# Side-chain changes in a minibinder against a Bacillales N-acetyltransferase domain

The target was an N-acetyltransferase domain-containing protein from Bacillales.

Target sequence: MIIEINNKNKSEAEQILEIQIPSYKVEAELIQFDRIPRLFDTIQDLQECDETFYGYYVEGNLAGFISYMSMDESINICRMVVHPDHFNKGIASALLNHVLTTQKHAKSFIVQTGTANQPAVNLYEKHGFIEHKQDEIAEGIFLTQLIKYSN

Starting binder sequence: MSGEVREHARAVLEAMDRGDLDAISREVSRLEPDNPLAAMIMRKAAEHPELREMFRRLVENFRGSDFELRRAFRKFLREARRILLEEERRRREQ

A model of the two together, with the target as the first chain:
């Protein structure tokens, strides 16, 4: 069940952090970079951000979420998080498809992820995203930006 | 810890002052690797005198840790995005 999360609500923001931290720890290991800023988010950071959040719930528990913002008729996917206990169950794909279908009027969808995070890169490419560029963010650590244009 | 984020923030400000859009994008990606809109917002802010001055005051007056500066930068990005979207909306209504 995919439901919008009210990140302004303290309890819902706590649920976001509970799965965000373990998920980004897995990403940190994959890209060998432990200074991912999202690992240090606070409840206040989540309550103050302008992102729109949708959660995937399993038996009433948050198993994953996606967030995005819009600007210039593009949808920028800000977070894609699945709790490690729920990997390989199609949750990330379902969350991504939810945004792609509900925001179909957007001109494009943009995301970036660690270049070494091959599972994430493969997920986006499977859904029609195409690598646009890479940027070095620290000594030998790269981000890949991917874009999907609406047809 | 202290200085790395500040160094990149200063580099963004300097790139904005000289109009170097590629340098803005490169340095912003190091400040906010988690936000794909950050570089776009800062490139637009570079062409916006009031936003450029707001960012200058942030960078020049900041006191605190790299983590606190990163949070202050996120707050600037939110405000800048809000202002830029509002101005675009007004332009379309004219």
């Amino acid at each position: 069940m995919i439901i919008e999360i009210n990140n302004k609500n303290k309890s819902e923001a706590e649920q976001i952090l509970e799965i965000q931290i373990p998920s980004y720890k897995v990403e940190a290991e994959l890209i060998q970079f432990d200074r991912i800023p999202r690992l240090f988010d606070t409840i206040q950071d989540l309550q103050e951000c302008d992102e729109t959040f949708y959660g995937y719930y399993v038996e009433g528990n948050l198993a994953g979420f996606i967030s995005y913002m819009s600007m210039d008729e593009s949808i920028n996917i800000c977070r894609m998080v699945v709790h490690p206990d729920h990997f390989n169950k199609g949750i990330a794909s379902a969350l991504l498809n939810h945004v792609l279908t509900t925001q179909k009027h957007a001109k494009s969808f943009i995301v970036q992820t660690g270049t070494a995070n091959q599972p994430a890169v493969n997920l986006y490419e499977k859904h029609g995203f195409i690598e646009h560029k890479q940027d070095e963010i620290a000594e030998g650590i790269f981000l890949t930006q991917l874009i999907k244009y609406s047809n | 810890m202290s200085g790395e984020v500040r160094e990149h923030a200063r580099a963004v400000l300097e790139a904005m002052d000289r109009g170097d859009l590629d340098a803005i994008s490169r340095e912003v990606s190091r400040l906010e690797p988690d936000n794909p809109l950050a570089a776009m917002i800062m490139r637009k802010a570079a062409e916006h005198p009031e936003l450029r001055e707001m960012f200058r005051r942030l960078v020049e007056n900041f006191r605190g840790s790299d983590f606190e500066l990163r949070r202050a930068f996120r707050k600037f990005l939110r405000e800048a995005r809000r202002i830029l979207l509002e101005e675009e909306r007004r332009r379309r209504e004219q």

All structures and binding outcomes described here were computed, and none was measured experimentally.

## 1. R71K and R92Y

The R71K/R92Y candidate's predicted engagement with the target faded sharply. In the starting binder, Arg71 and Arg92 on helix 5 formed salt bridges with target Asp45 and Glu73, respectively. Lysine retained the charge without arginine's broad hydrogen-bonding group, while tyrosine removed it. No reliable pose emerged to show which mattered, and the starting design remained the parent sequence.

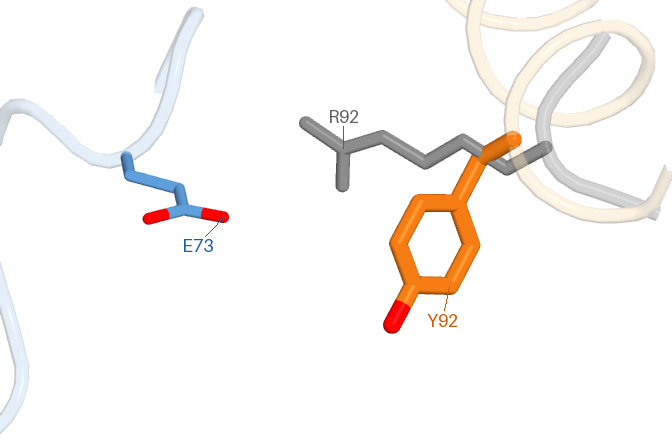
R92Y is shown near target Glu73, overlaid on the earlier design's pose, with the old side chain gray, the new one orange and target residues blue. In every panel, a dashed line is a polar contact in that particular model; the text follows the consensus of the predictions, so the two can differ.

## 2. R30Y and M40Y

Modelling R30Y with M40Y suggested better binding. Binder Arg30, on helix 2, had touched target Ile137 and hydrogen-bonded to the Glu136 backbone; tyrosine instead lay along Glu136, Ile137 and Ala138. On helix 3, Tyr40 preserved methionine's contact with target Met71 and added a hydrogen bond to Asp72, although binder Lys44 lost both those partners. The broader aromatic surfaces may have outweighed that loss, and both mutations were carried forward.

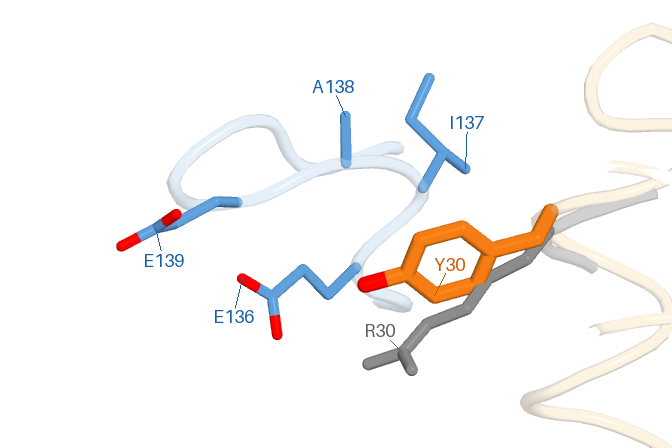
R30Y is shown with target Glu136, Ile137, Ala138 and Glu139.

## 3. P36A

Introducing P36A was predicted to raise binding. Binder Pro36, at the start of helix 3, had rested against target Asn76 and Gln112, whereas alanine touched only Gln112. Nearby, binder Tyr30 exchanged target Glu136 and Ala138 for the aromatic Phe33, and binder Pro33 gained target Leu143. Removing the rigid ring perhaps let this segment settle against more hydrophobic partners. Ala36 joined the parent sequence.

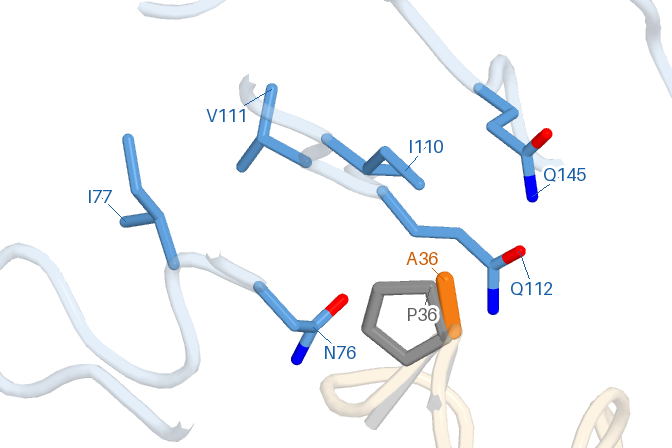
P36A is shown with target Asn76, Ile110 and Gln112.

## 4. L31M, P33G and D34G

For the L31M/P33G/D34G candidate, the computed strength of binding grew. Binder Met31, like leucine, only grazed target Pro37. In the adjoining loop, Gly33 gave up proline's packing on target Pro37 and Leu143 and its backbone hydrogen bond to Gln112, a partner that Gly34 took over. Binder Asp34 had touched target Arg38 but lay near the like-charged Glu27.

Relief of that repulsion and a more flexible loop may both have helped. Binder Glu32 and Arg74 also gained salt bridges to target Arg38 and Asp45, respectively. All three mutations were kept.

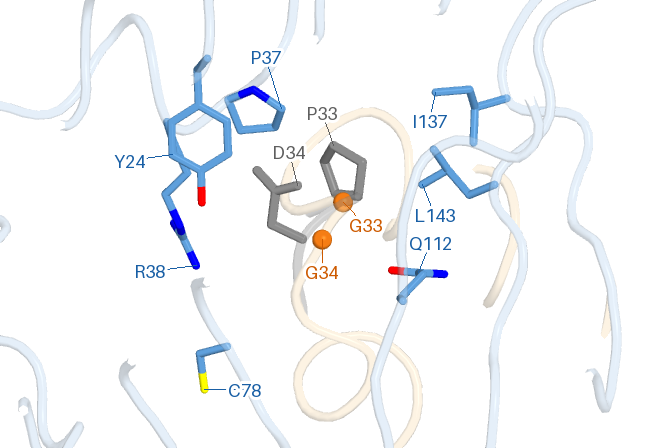
D34G and P33G are shown with target Pro37, Arg38, Gln112 and Leu143.

## 5. Y30Q, L37F and R70F

Swapped into the parent sequence, Y30Q, L37F and R70F severely impaired predicted binding. Binder Tyr30 had covered target Phe33 and Ile137, Leu37 had nestled against target Met69, Met71 and Asn76, and Arg70 had only brushed target Pro37. Lost aromatic packing or crowding at position 37 could have been responsible, but the candidate had no dependable pose and was discarded.

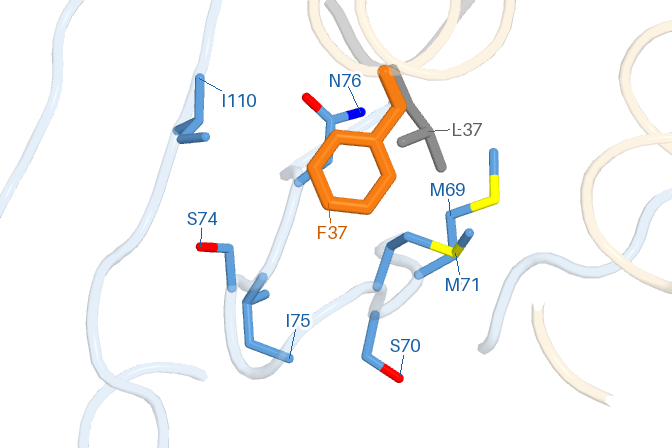
L37F is shown with target Met69, Met71 and Asn76.

## 6. R74H

The predicted effect of R74H on affinity was strongly detrimental. Binder Arg74, on helix 5, had bridged target Asp41 and Asp45 despite the nearby positive charge of Arg38. Histidine, shorter and mostly neutral, probably could not serve this acidic pair. This single mutation left no credible pose and was rejected.

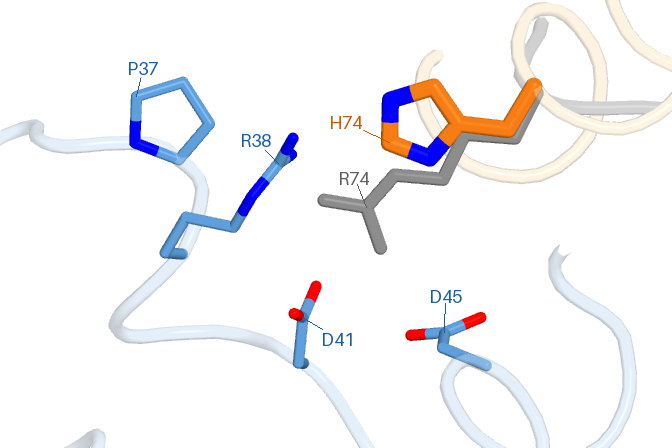
R74H is shown with target Arg38, Asp41 and Asp45.

## 7. S29M and G33P

The S29M/G33P candidate's engagement with the target likely weakened. Binder Met29, on helix 2, leaned on target Asp135 but lacked serine's hydrogen bond to Gln112. The restored Pro33 contacted target Pro37 and Ile137, while binder Gly34 lost its own bond to Gln112 and Tyr30 left target Phe33. The added packing apparently did not compensate, and neither mutation was retained.

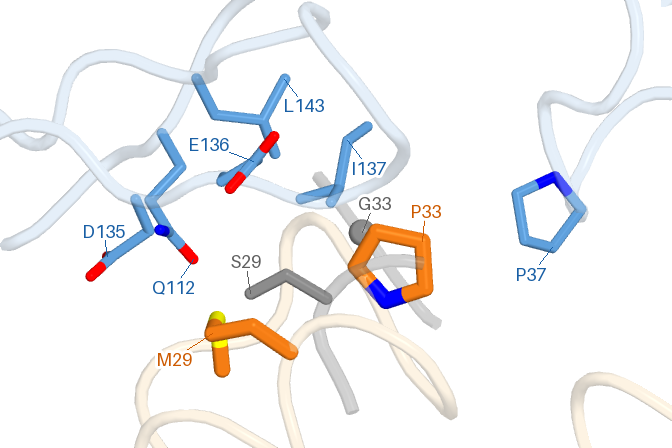
S29M and G33P are shown with target Pro37, Gln112, Asp135 and Ile137.

## 8. L37S, R70W and R74N

Modelling L37S, R70W and R74N together suggested far poorer binding. Serine removed most of the binder surface facing target Met69 and Met71, tryptophan added bulk at the lightly engaged position 70, and asparagine withdrew the charge paired with target Asp41 and Asp45. Given the R74H result, the last change might have sufficed. No pose could be trusted, and the parent sequence stood.

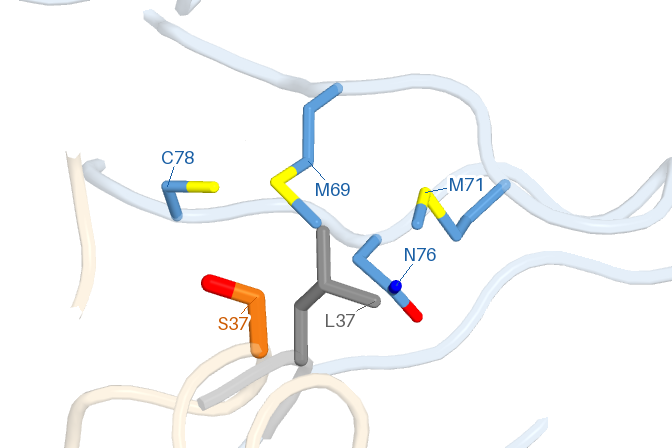
L37S is shown with target Met69, Met71 and Asn76.

## 9. G34Y and R70Y

Introducing G34Y and R70Y was expected to lower binding greatly. Binder Gly34 had hydrogen-bonded through its backbone to target Gln112, an approach that a large ring might obstruct. Tyr70 replaced an arginine that scarcely reached target Pro37. Without a reliable pose the two effects could not be separated, and both mutations were dropped.

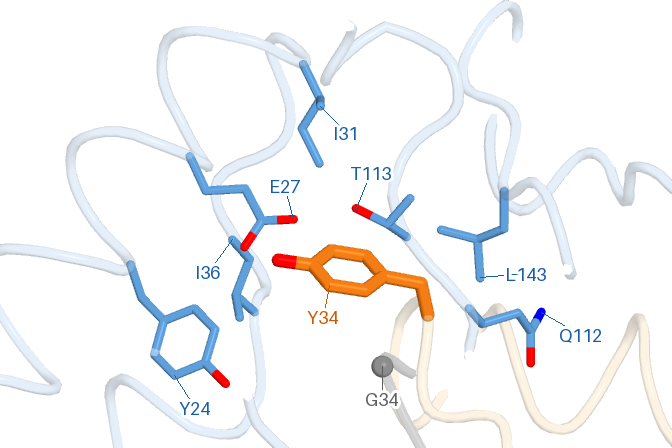
G34Y is shown with target Tyr24, Glu27 and Gln112.

## 10. L85H

For the L85H candidate, the predicted strength of binding shrank substantially. Binder Leu85, on helix 5, had only skimmed target Met71, and histidine made no persistent contact. Binder Arg78 lost its salt bridge to target Glu48, while Asn35 and Leu37 gained hydrogen bonds to target Asn76. These changes hardly explained so large a decline, though the polar ring may have unsettled the helix. Leucine was retained.

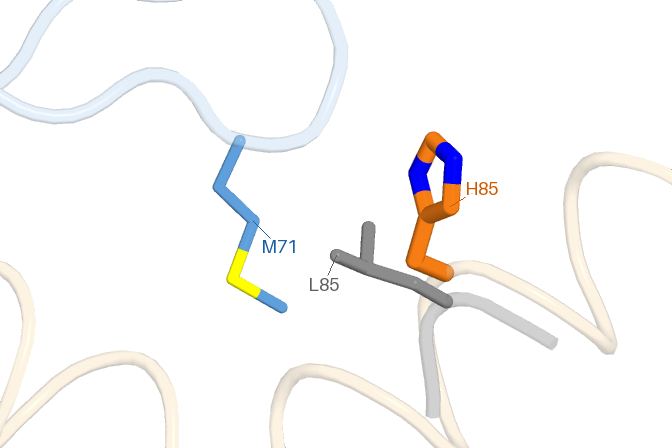
L85H is shown with target Met71.

## 11. E32I, R71S and R74K

Placed in the parent sequence, E32I, R71S and R74K badly impaired modelled binding. Isoleucine removed the charge that paired binder Glu32 with target Arg38, and serine did likewise for binder Arg71 and target Asp45. Lys74 stayed positive, but may have been less able than arginine to span target Asp41 and Asp45. The candidate yielded no convincing pose and was set aside.

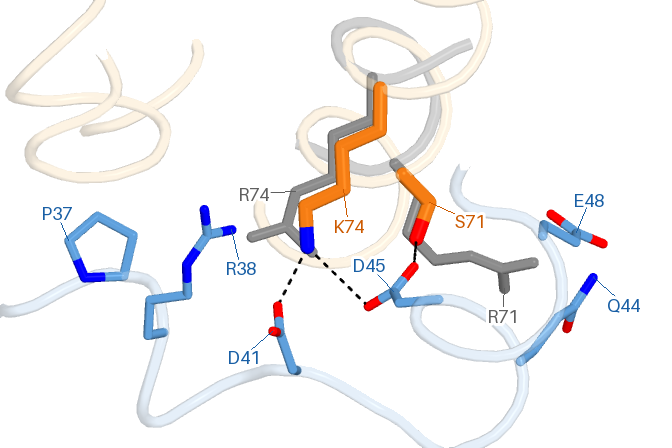
R74K and R71S are shown with target Asp41, Gln44, Asp45 and Glu48.

## 12. F67M

F67M had essentially no predicted effect on affinity. Binder Phe67, on helix 5, had rested on target Thr42, whereas methionine lightly touched Phe40. The ring therefore seemed dispensable when another hydrophobic side chain replaced it. The parent sequence was unchanged.

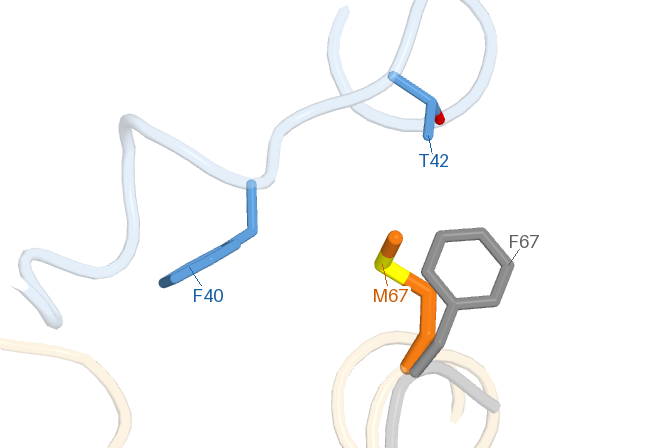
F67M is shown with target Phe40 and Thr42.

## 13. S29M and R92A

The S29M/R92A candidate's predicted engagement with the target fell steeply. Binder Met29 again traded a hydrogen bond with target Gln112 for contact with Asp135, and Ala92 abandoned the salt bridge to target Glu73. Elsewhere, binder Tyr30, Glu32 and Gly34 lost their links to target Phe33, Arg38 and Gln112, respectively. The resemblance to candidate 7 cast suspicion on Met29, and neither mutation was kept.

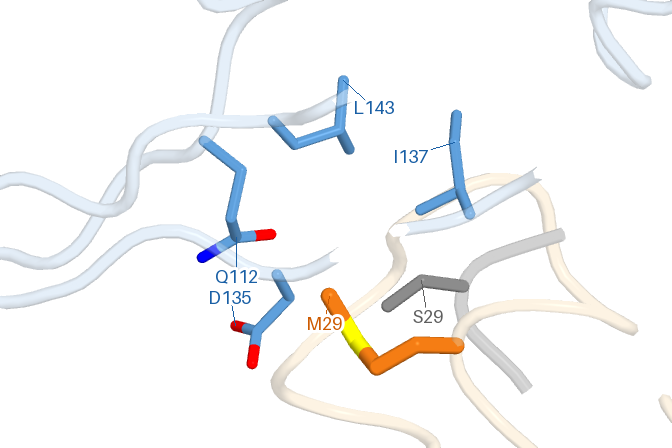
S29M is shown with target Gln112, Asp135, Ile137 and Leu143.

## 14. S29N and Y40T

Modelling S29N with Y40T suggested improved binding. Binder Asn29 preserved serine's hydrogen bond to target Gln112, added another to Asp135 and packed against Leu143, plausibly because its amide could both donate and accept bonds. Thr40 surrendered tyrosine's hold on target Met71 and Asp72, but binder Lys44 recovered both, including the salt bridge. Binder Arg70 also reached target Phe40. Either mutation could have driven the gain, and both entered the parent sequence.

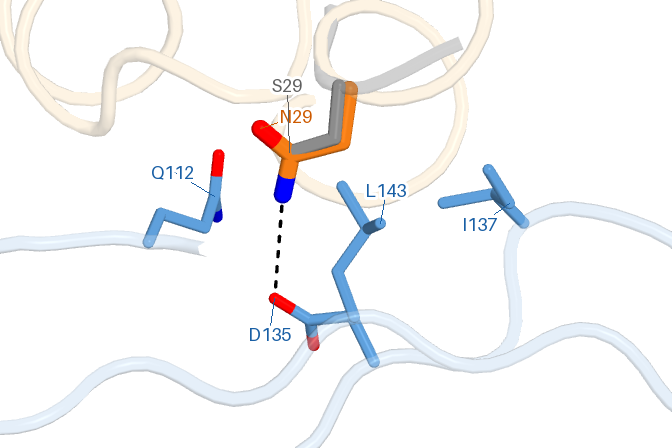
S29N is shown with target Gln112, Asp135 and Leu143.

## 15. N29K, N35E and F67I

Introducing N29K, N35E and F67I was predicted to reduce binding drastically. Binder Lys29 formed a salt bridge with target Asp135, but approached the positive Lys133 and lost Gln112 and Leu143. In the loop, Glu35 forfeited asparagine's packing on target Cys78 and backbone bond to Gln112; binder Gly34 lost its bond too. Closer contact between Ile67 and target Phe40 apparently could not offset the weakened network, and the candidate was rejected.

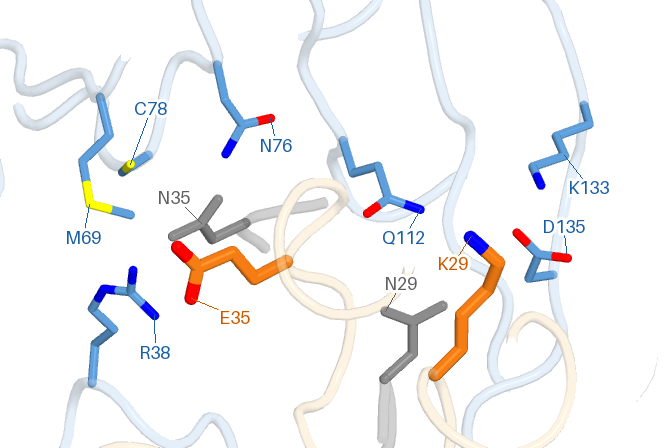
N29K and N35E are shown with target Cys78, Gln112, Lys133 and Asp135.

## 16. Y30N and F67A

For the Y30N/F67A candidate, the expected strength of binding declined. Binder Asn30 still touched target Ile137 and hydrogen-bonded to its backbone, but lost tyrosine's contact with Phe33. Ala67 relinquished a marginal contact with target Phe40, which binder Arg70 also left. Less hydrophobic coverage was a plausible cause, and the parent sequence was retained.

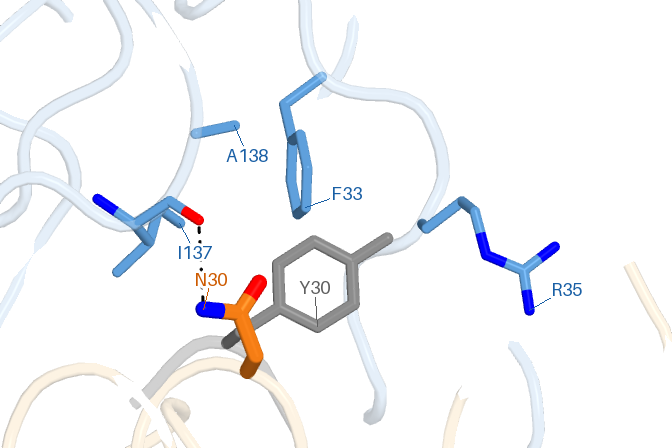
Y30N is shown with target Phe33, Ile137 and Ala138.

## 17. E32D, R70M and L84F

Swapped into the parent sequence, E32D, R70M and L84F greatly impaired computed binding. Binder Asp32, shorter than glutamate, lost the salt bridge to target Arg38. Met70 contacted target Pro37 rather than Phe40, while Phe84 lay against target Met71 as leucine had. Binder Asn29, Tyr30 and Gly34 also lost contacts, suggesting that this segment had shifted. None of the mutations was adopted.

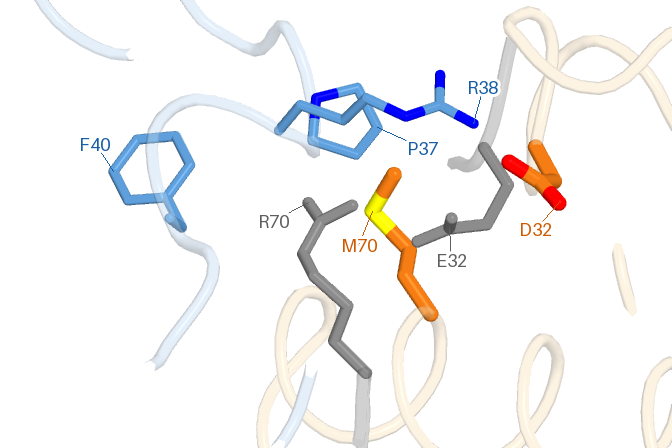
R70M and E32D are shown with target Pro37, Arg38 and Phe40.

## 18. M31L and R92A

No appreciable effect on affinity was predicted for M31L with R92A. Binder residue 31 grazed target Pro37 in either form, and Ala92 gave up the salt bridge to target Glu73. That bridge thus appeared expendable, pointing further toward Met29 as the liability in candidate 13. The parent sequence stayed as it was.

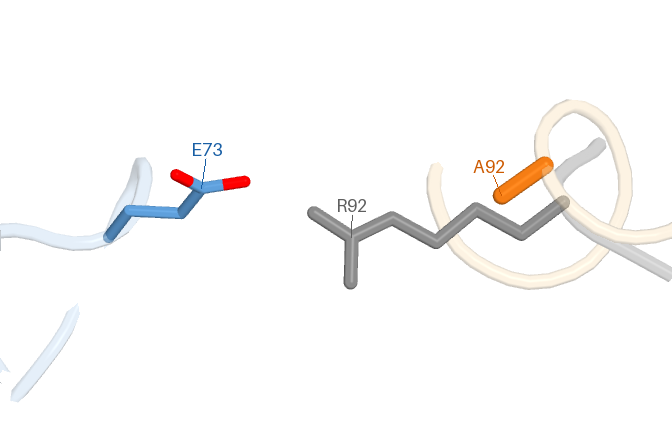
R92A is shown with target Glu73.

## The final design and the target's preferences

Candidate 14 was the best overall, with a confidently modelled interface and far better predicted binding than the start. It carried S29N, R30Y, L31M, P33G, D34G, P36A and M40T.

Final binder sequence: MSGEVREHARAVLEAMDRGDLDAISREVNYMEGGNALAATIMRKAAEHPELREMFRRLVENFRGSDFELRRAFRKFLREARRILLEEERRRREQ

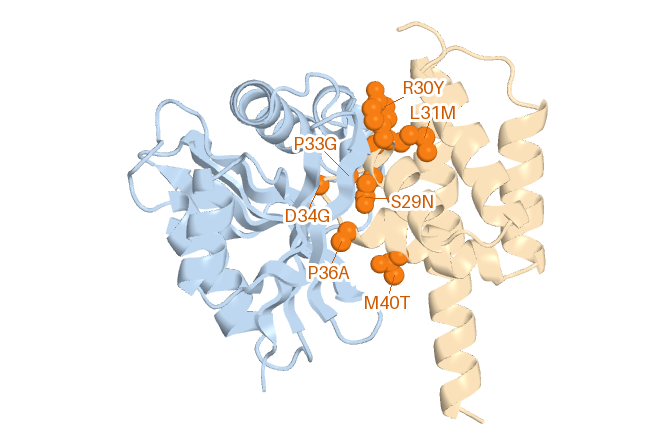
The final complex is shown with the target pale blue, the binder pale orange and the side chains that differ from the start as orange spheres.

The predictions favored arginines on binder helix 5 facing the target's acidic residues, most clearly Arg74 against Asp41 and Asp45, accompanied by Arg71, Arg78 and Arg81 toward Asp45, Glu48 and Asp50. Around target Met69 and Met71, they retained aliphatic side chains at binder positions 37, 41 and 84, with Lys44 reaching target Asp72.

Near target Gln112, the preferred binder had a compact polar Asn29 and small residues at 33, 34 and 36, with Gly34 and Asn35 supplying backbone hydrogen bonds. Beside these, aromatic Tyr30 covered target Phe33 and Ile137, and Glu32 reached target Arg38. Binder positions 31, 67 and 92 tolerated some change.

The clearest substitutions to avoid were histidine at binder positions 74 and 85. Long side chains at 29, bulk at 34 and replacements of Glu32, Leu37, Arg70 or Arg71 were also disfavored by the predictions, although only in combination with other mutations.